Biochemist: The target is tRNA (guanine-N(7)-)-methyltransferase from Mesoplasma florum: MRLRNKPWVKEYLEKNDKYLISWDKETKINLSDLFNNKKQPVHLEIGCGKGNFITNHALKESDINFIGMEKEETVVGVALKKTLAEFEQRNKEVTNLKYFNDFAEDLSDIFAPSSIDKIYLNFSDPWPKARHSKKRLTYRTFLDIYANIIKSHGILEFKTDNDGLFAFSLEEIAENKNWELIYQTTDLYSDIEALKNNIPTEYETKFHTAGKNINKLIIKKTF

The starting binder is a 120-residue nanobody: QVQLQESGGGLVQPGGSLRLSCAASGSILDFNNMGWYRQDPGKGRELVALILFNGIAVYAGSVKGRFTISRDNAKNTVYLEMSSLKPEDTAVYYCNAVLSSNYPLSKEFWGQGTQVTVSS

This is the structural model for those sequences.
Amino acid sequence: MRLRNKPWVKEYLEKNDKYLISWDKETKINLSDLFNNKKQPVHLEIGCGKGNFITNHALKESDINFIGMEKEETVVGVALKKTLAEFEQRNKEVTNLKYFNDFAEDLSDIFAPSSIDKIYLNFSDPWPKARHSKKRLTYRTFLDIYANIIKSHGILEFKTDNDGLFAFSLEEIAENKNWELIYQTTDLYSDIEALKNNIPTEYETKFHTAGKNINKLIIKKTF
Amino acid sequence: QVQLQESGGGLVQPGGSLRLSCAASGSILDFNNMGWYRQDPGKGRELVALILFNGIAVYAGSVKGRFTISRDNAKNTVYLEMSSLKPEDTAVYYCNAVLSSNYPLSKEFWGQGTQVTVSS
């Protein structure tokens, strides 16, 4: 989803560039240089949108370093503004969250092998036509890329309202030797124990309130 | 360290009502969710009600329609309004707060419990 262009965003991001990851488009980023607490796990949200989910994670989990990846500059600006406001309201400094306003079809161009502890995919584009299946973020080529950058026994969590995308994703996972399915549900909000361990997204809340089931799966890297 | 303190338990006749309170020593805005659990002697704790940080509440089937969970962010307090109480609701009720969801582990905090007894 794309926001309307907001002219304040470029200047805002320039003024707040310490919360952004710089990438030269040639070499992999050095994760140990991004955060002062270098020993903390690194979690990545691919397509973080307006930052509600990743901001809540960073607020609640100060012992984890978070990267929010979003290709749309305007969306990153909105997300960062929300992050800074939420942390300021609680008298906290942002030390464990940075935004990455860039994109690569192969995330291995950005991240070193076995460098990411956990990946979140939330409400990604379903690409409903069969001829577009290669664009789905759970398509086999993407699953292989995620397996390369994630650490041994690392976790990927995937949530969607789209039942077709969820079924497709389960099929792709079942054919991938690098991933083991360790949890799935077609109705997250009927699974109270899973909800205890869930941070809702803004989209998730809207769909659930409208009566739509929320699908969730969790996969673990096998090696 | 977050501390949770329950209050409001007691003896009540069947059909009666009670309001449980759980006061947190810090801001409840920091938690992913808070909830109420209950426990009979010799058994595990069972979920009664859960309230997510975005305000969505969910309930165990045995209490749905009779109990209401709510929160007051300004007072850092979560409530359980219990009505139409039955003898099988007799238990120690515990407040729970979950700081984050980091599967497979979550950081949880528990109160000391408050007794609810429903007896004629």

Where does it sit?

Structural biologist: It spans the target helix carrying N56 and K60, the helices and loop from Y189 to H208, and neighbouring strands. Numbering is sequential along each chain, with no antibody scheme. All structures and outcomes here are computed predictions, unverified by measurement.

Biochemist: Take L52M/Y103W. In CDR2, L52 rests on target Y189, and in CDR3, Y103 lies against target I182 and I218. Is this variant likely to gain or lose affinity?

Structural biologist: It is predicted to gain, and becomes the current lead. M52 meets target P200, W103 covers target I155 and I182, and framework Y37 gains a hydrogen bond to target K196. A flexible methionine and a broader ring may fit these nonpolar surfaces better, though neither can be credited separately.

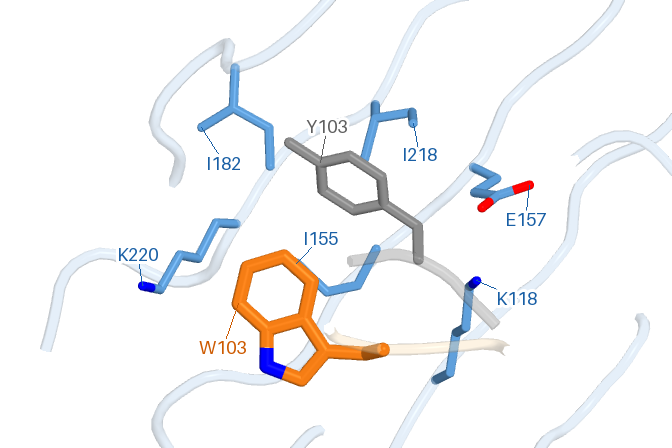
Y103W near target I155, I182 and I218, with the old side chain gray, the new one orange and target residues blue. Each close-up shows one of several predicted models, with close polar atoms joined by dashes; the description keeps to bonds found in a majority of the models.

Biochemist: CDR2's I56 contacts target Y189, T205 and H208. How would I56E change the interaction?

Structural biologist: It would weaken it greatly, by prediction, so the current lead stays. No reliable pose emerges to show new contacts, but a carboxylate is probably costly to bury against that largely aromatic patch.

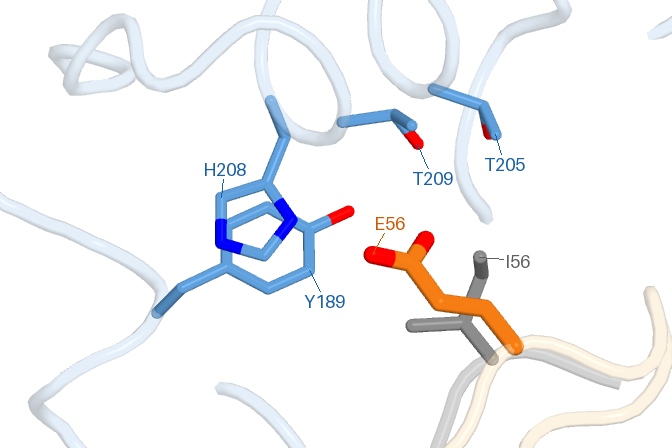
I56E with target Y189, T205 and H208.

Biochemist: The binder's N54 hydrogen-bonds to target T205, and its S101 backbone to target E61. What does N54D/S101D do to binding?

Structural biologist: It sharply weakens predicted binding and is dropped. The nanobody cannot be placed with confidence. Repulsion between D101 and target E61 is plausible, but either replacement could be responsible.

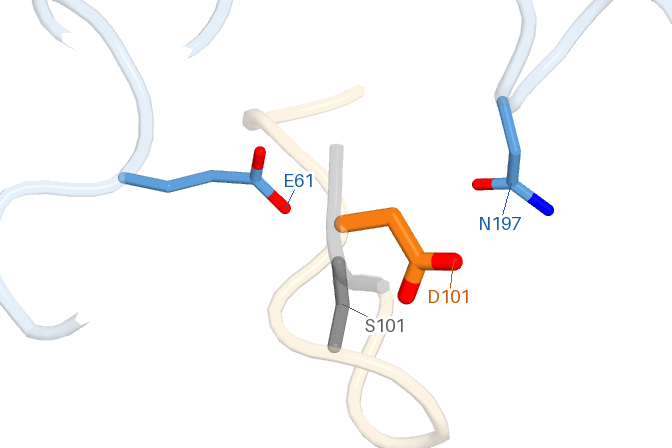
S101D with target E61 and N197.

Biochemist: In CDR2, L50 touches target L195, and V58 touches target I192 and L195. Would the L50Y/V58L variant lose grip?

Structural biologist: Yes, its modelled grip loosens, and neither replacement is kept. Y50 lies against target K196, while L58 keeps valine's partners. Both are larger, so this patch may have little room for extra bulk.

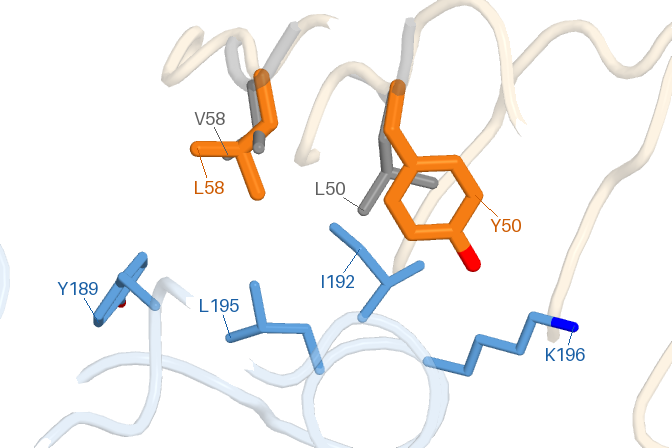
L50Y/V58L with target I192, L195 and K196.

Biochemist: Back to the binder's N54 and its hydrogen bond to target T205. Does N54Q retain less affinity than the current lead?

Structural biologist: Yes, far less is predicted, so asparagine stays. Q54 still bonds to T205 and also touches target P200. However, binder F53 loses P200, and binder N102 loses target E61 and I64. The longer amide may displace its neighbour and unsettle the wider fit, even with its own bond intact.

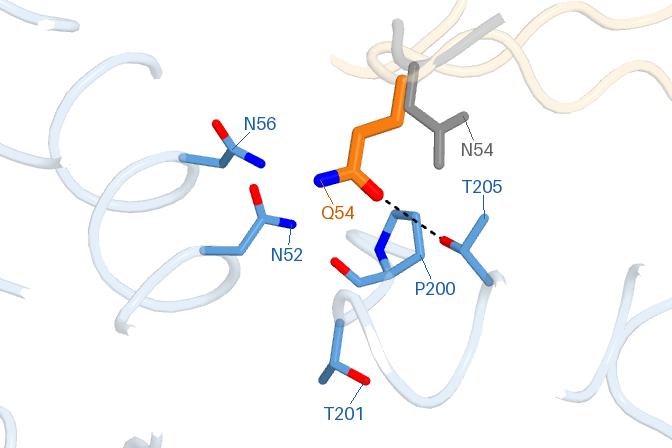
N54Q with target N56, P200 and T205.

Biochemist: CDR3's S101 bonds through its backbone to target E61. Is S101G likely to gain or lose affinity?

Structural biologist: A gain is predicted, and S101G joins the current lead. G101 only grazes target H57, E61 and K196 to I199. The binder's S100 and N102 now nestle against E61, although N102 gives up its backbone bond there and its contact with target I64. Glycine's small size and backbone freedom may let the loop settle more comfortably.

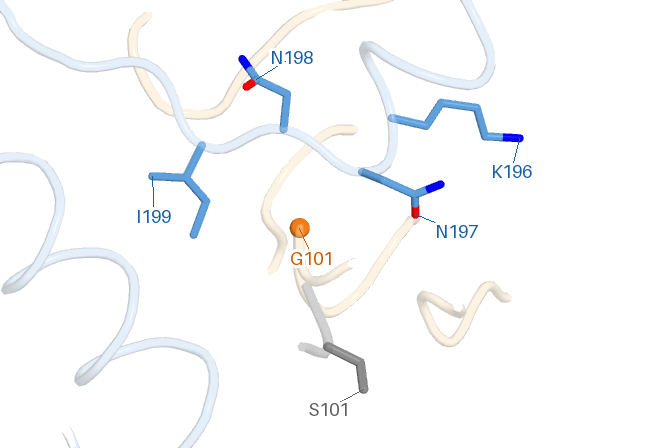
S101G near target K196 to I199, with the old binder laid onto the new pose.

Biochemist: Now the binder's I56 touches target T205 and H208, and its V58 touches target L195. How would I56V/V58N change the interaction?

Structural biologist: It is expected to weaken it, so both are set aside. V56 contacts target Y189 instead, while N58 bonds to that residue's backbone and touches target I192 and L195. Several CDR1 contacts also rearrange. Both replacements remove nonpolar surface, which may outweigh the added bond.

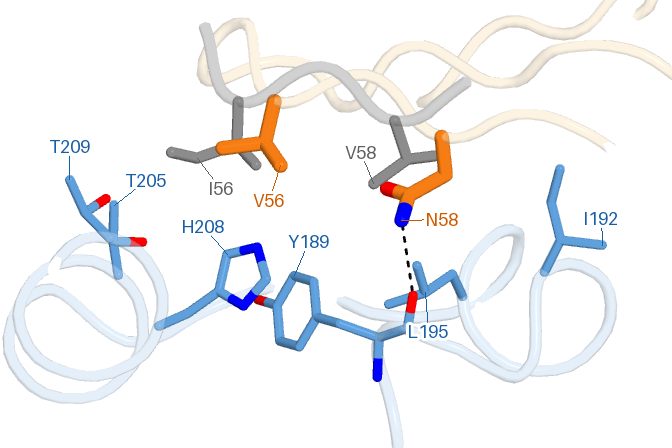
I56V/V58N with target Y189, I192, L195, T205 and H208.

Biochemist: What does V58N alone do to binding, starting from the same valine against target L195?

Structural biologist: It weakens computed binding, and valine stays. N58 again bonds to the target's Y189 backbone and touches I192 and L195. One hydrogen bond probably doesn't repay stripping water from an amide beside those hydrophobic residues.

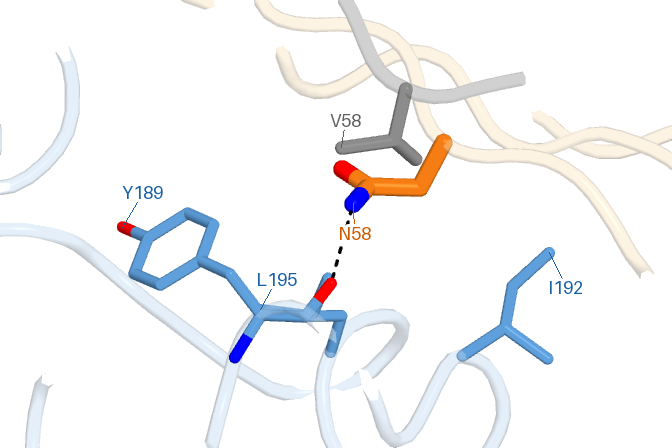
V58N with target Y189, I192 and L195.

Biochemist: CDR3's N102 leans on target E61 and hydrogen-bonds to target E61, K118 and Y120. Would N102D lose grip?

Structural biologist: Yes, its predicted grip loosens, leaving the current lead unchanged. D102 forms a salt bridge with target K118 but loses the other partners. Asparagine's side chain both donates and accepts hydrogen bonds, whereas aspartate's only accepts and may be repelled by E61.

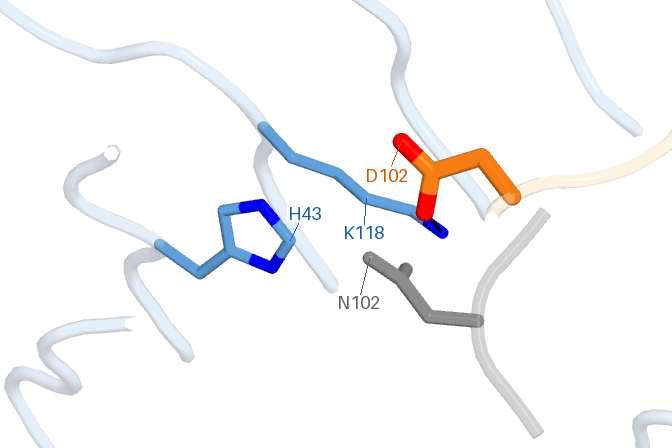
N102D near target H43 and K118, with the old binder laid onto the new pose.

Biochemist: In CDR1, F31 scarcely reaches target K60. Does F31L retain less affinity than the current lead?

Structural biologist: No, it is predicted to hold more, and is carried forward. L31 tucks against target N56 and L59, and its backbone bonds to K60. Binder D30 gains a salt bridge with target R90, and binder N32 a hydrogen bond to K60, though some contacts go, including N32's bond to target N198. Leucine's shape seems to seat CDR1 better against this helix.

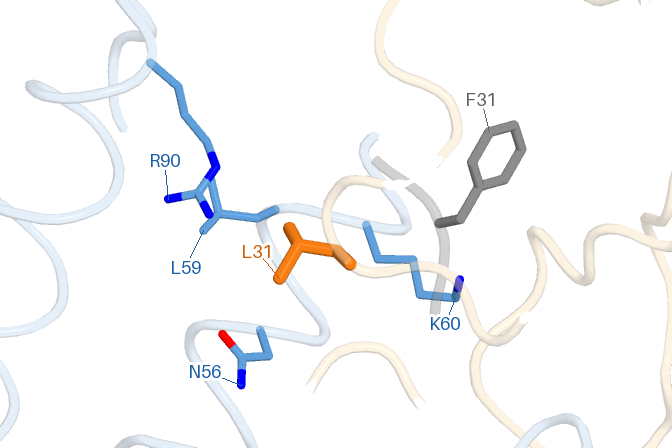
F31L with target N56, L59, K60 and R90.

Biochemist: Consider L31F/W103Y. L31 has those helix contacts, while W103 covers target I155, I182 and I218 and bonds through its backbone to target K118 and E157. Is affinity likely to rise or fall?

Structural biologist: It is predicted to fall, so L31 and W103 remain. F31 again only skims target K60, and the neighbouring CDR1 gains vanish. Y103 keeps the isoleucines and K118, adds target N197 and loses E157. Undoing the leucine probably explains at least part of the loss; tyrosine's share is unclear.

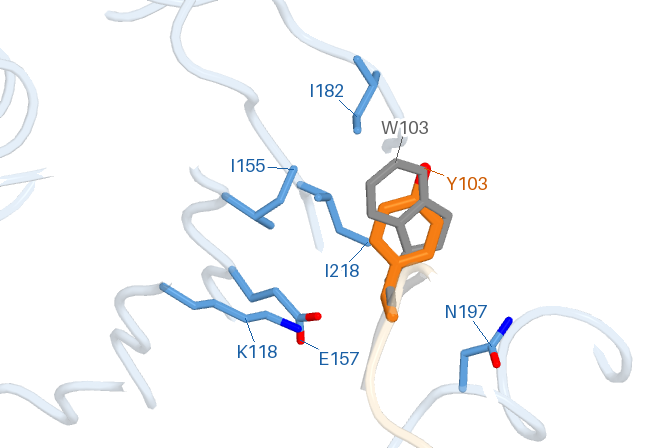
W103Y with target K118, I155, E157, I182, N197 and I218.

Biochemist: CDR1's N33 hydrogen-bonds to the target backbone at L195, K196 and N198. How would N33D change the interaction?

Structural biologist: It would weaken it severely in the prediction, and is not kept. The pose shifts, and D33 loses those bonds, merely brushing target K60 and L195. Backbone carbonyls need a donor, so exchanging the amide for a carboxylate probably removes an anchor.

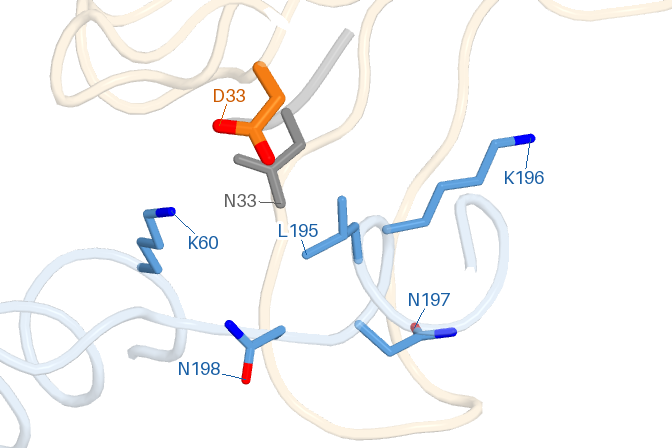
N33D with target K60 and L195 to N198.

Biochemist: CDR2's F53 sits against target N56, I199 and P200. What does F53Y do to binding?

Structural biologist: Nothing notable; predicted binding holds about steady, and the current lead keeps phenylalanine. Y53 retains target I199 and P200 and hydrogen-bonds to target N56. The ring probably does the work, with the new bond roughly offsetting the hydroxyl's lost contact with water.

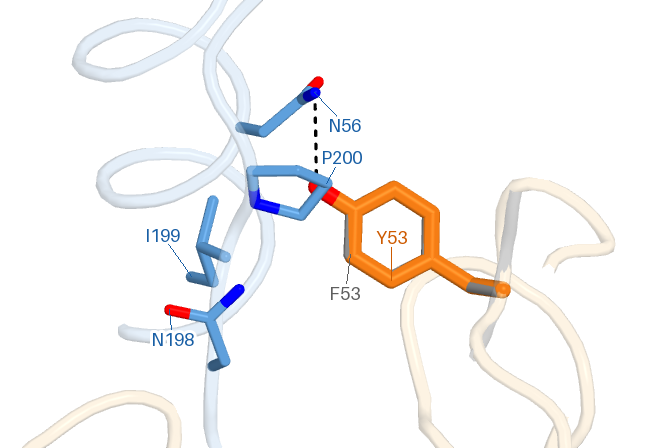
F53Y with target N56, I199 and P200.

Biochemist: The binder's L31 contacts target N56, L59 and K60. Its N102 now rests on target H57 and Y120, with backbone bonds to target N197. Would L31I/N102Y lose grip?

Structural biologist: Yes, its modelled grip loosens, and both are discarded. I31 makes only glancing contact with target K60. Y102 moves to target E61 and I64, its backbone bonding to E61. Isoleucine's branch near the backbone may fit the helix poorly, and tyrosine may be too large for asparagine's niche, but their effects aren't separated.

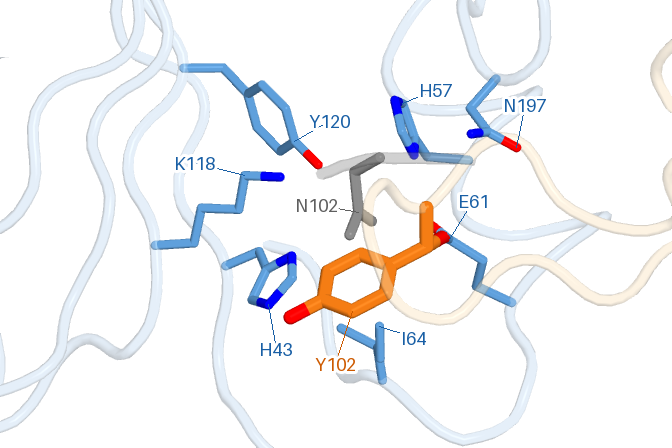
N102Y with target H57, E61, I64, Y120 and N197.

Biochemist: Which design is best overall?

Structural biologist: The one carrying F31L/L52M/S101G/Y103W, with a confidently modelled interface and far better predicted binding than the start: QVQLQESGGGLVQPGGSLRLSCAASGSILDLNNMGWYRQDPGKGRELVALIMFNGIAVYAGSVKGRFTISRDNAKNTVYLEMSSLKPEDTAVYYCNAVLSGNWPLSKEFWGQGTQVTVSS

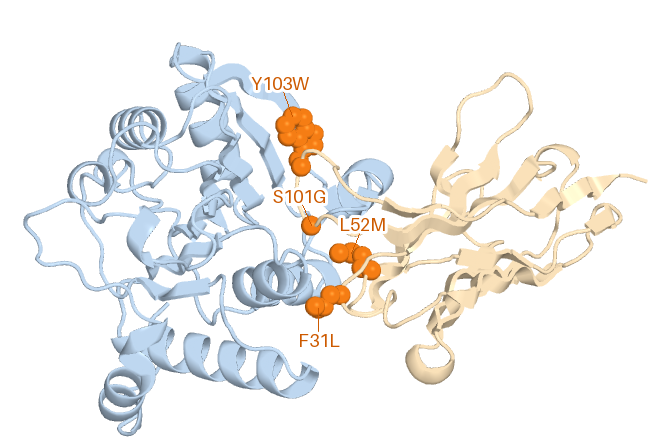
The whole final complex, with the target pale blue, the binder pale orange and side chains that differ from the start as orange spheres.

Biochemist: So what does this target want from a binder?

Structural biologist: The predictions favor neutral amides at the binder's polar anchors: N33 against the target backbone around L195 to N198, N54 at target T205, and N102 near target H57 and Y120. They favor leucine at binder position 31 against the target's N56 and L59, and glycine at 101 in CDR3.

They also favor moderately sized hydrophobic residues in CDR2, with L50 and V58 on target I192 and L195, and I56 on target Y189 and H208. Phenylalanine or tyrosine serves at binder position 53, over target I199 and P200. M52 near that proline and W103 on the target's strand isoleucines are supported only as a pair.

They disfavor acidic residues at binder positions 33, 56 and 102, aspartates at 54 and 101 together, a longer amide at 54, asparagine at 58, and added bulk at 50 and 58 together. A new hydrogen bond or salt bridge is not enough to improve predicted binding here if the side chain suits its surroundings less well.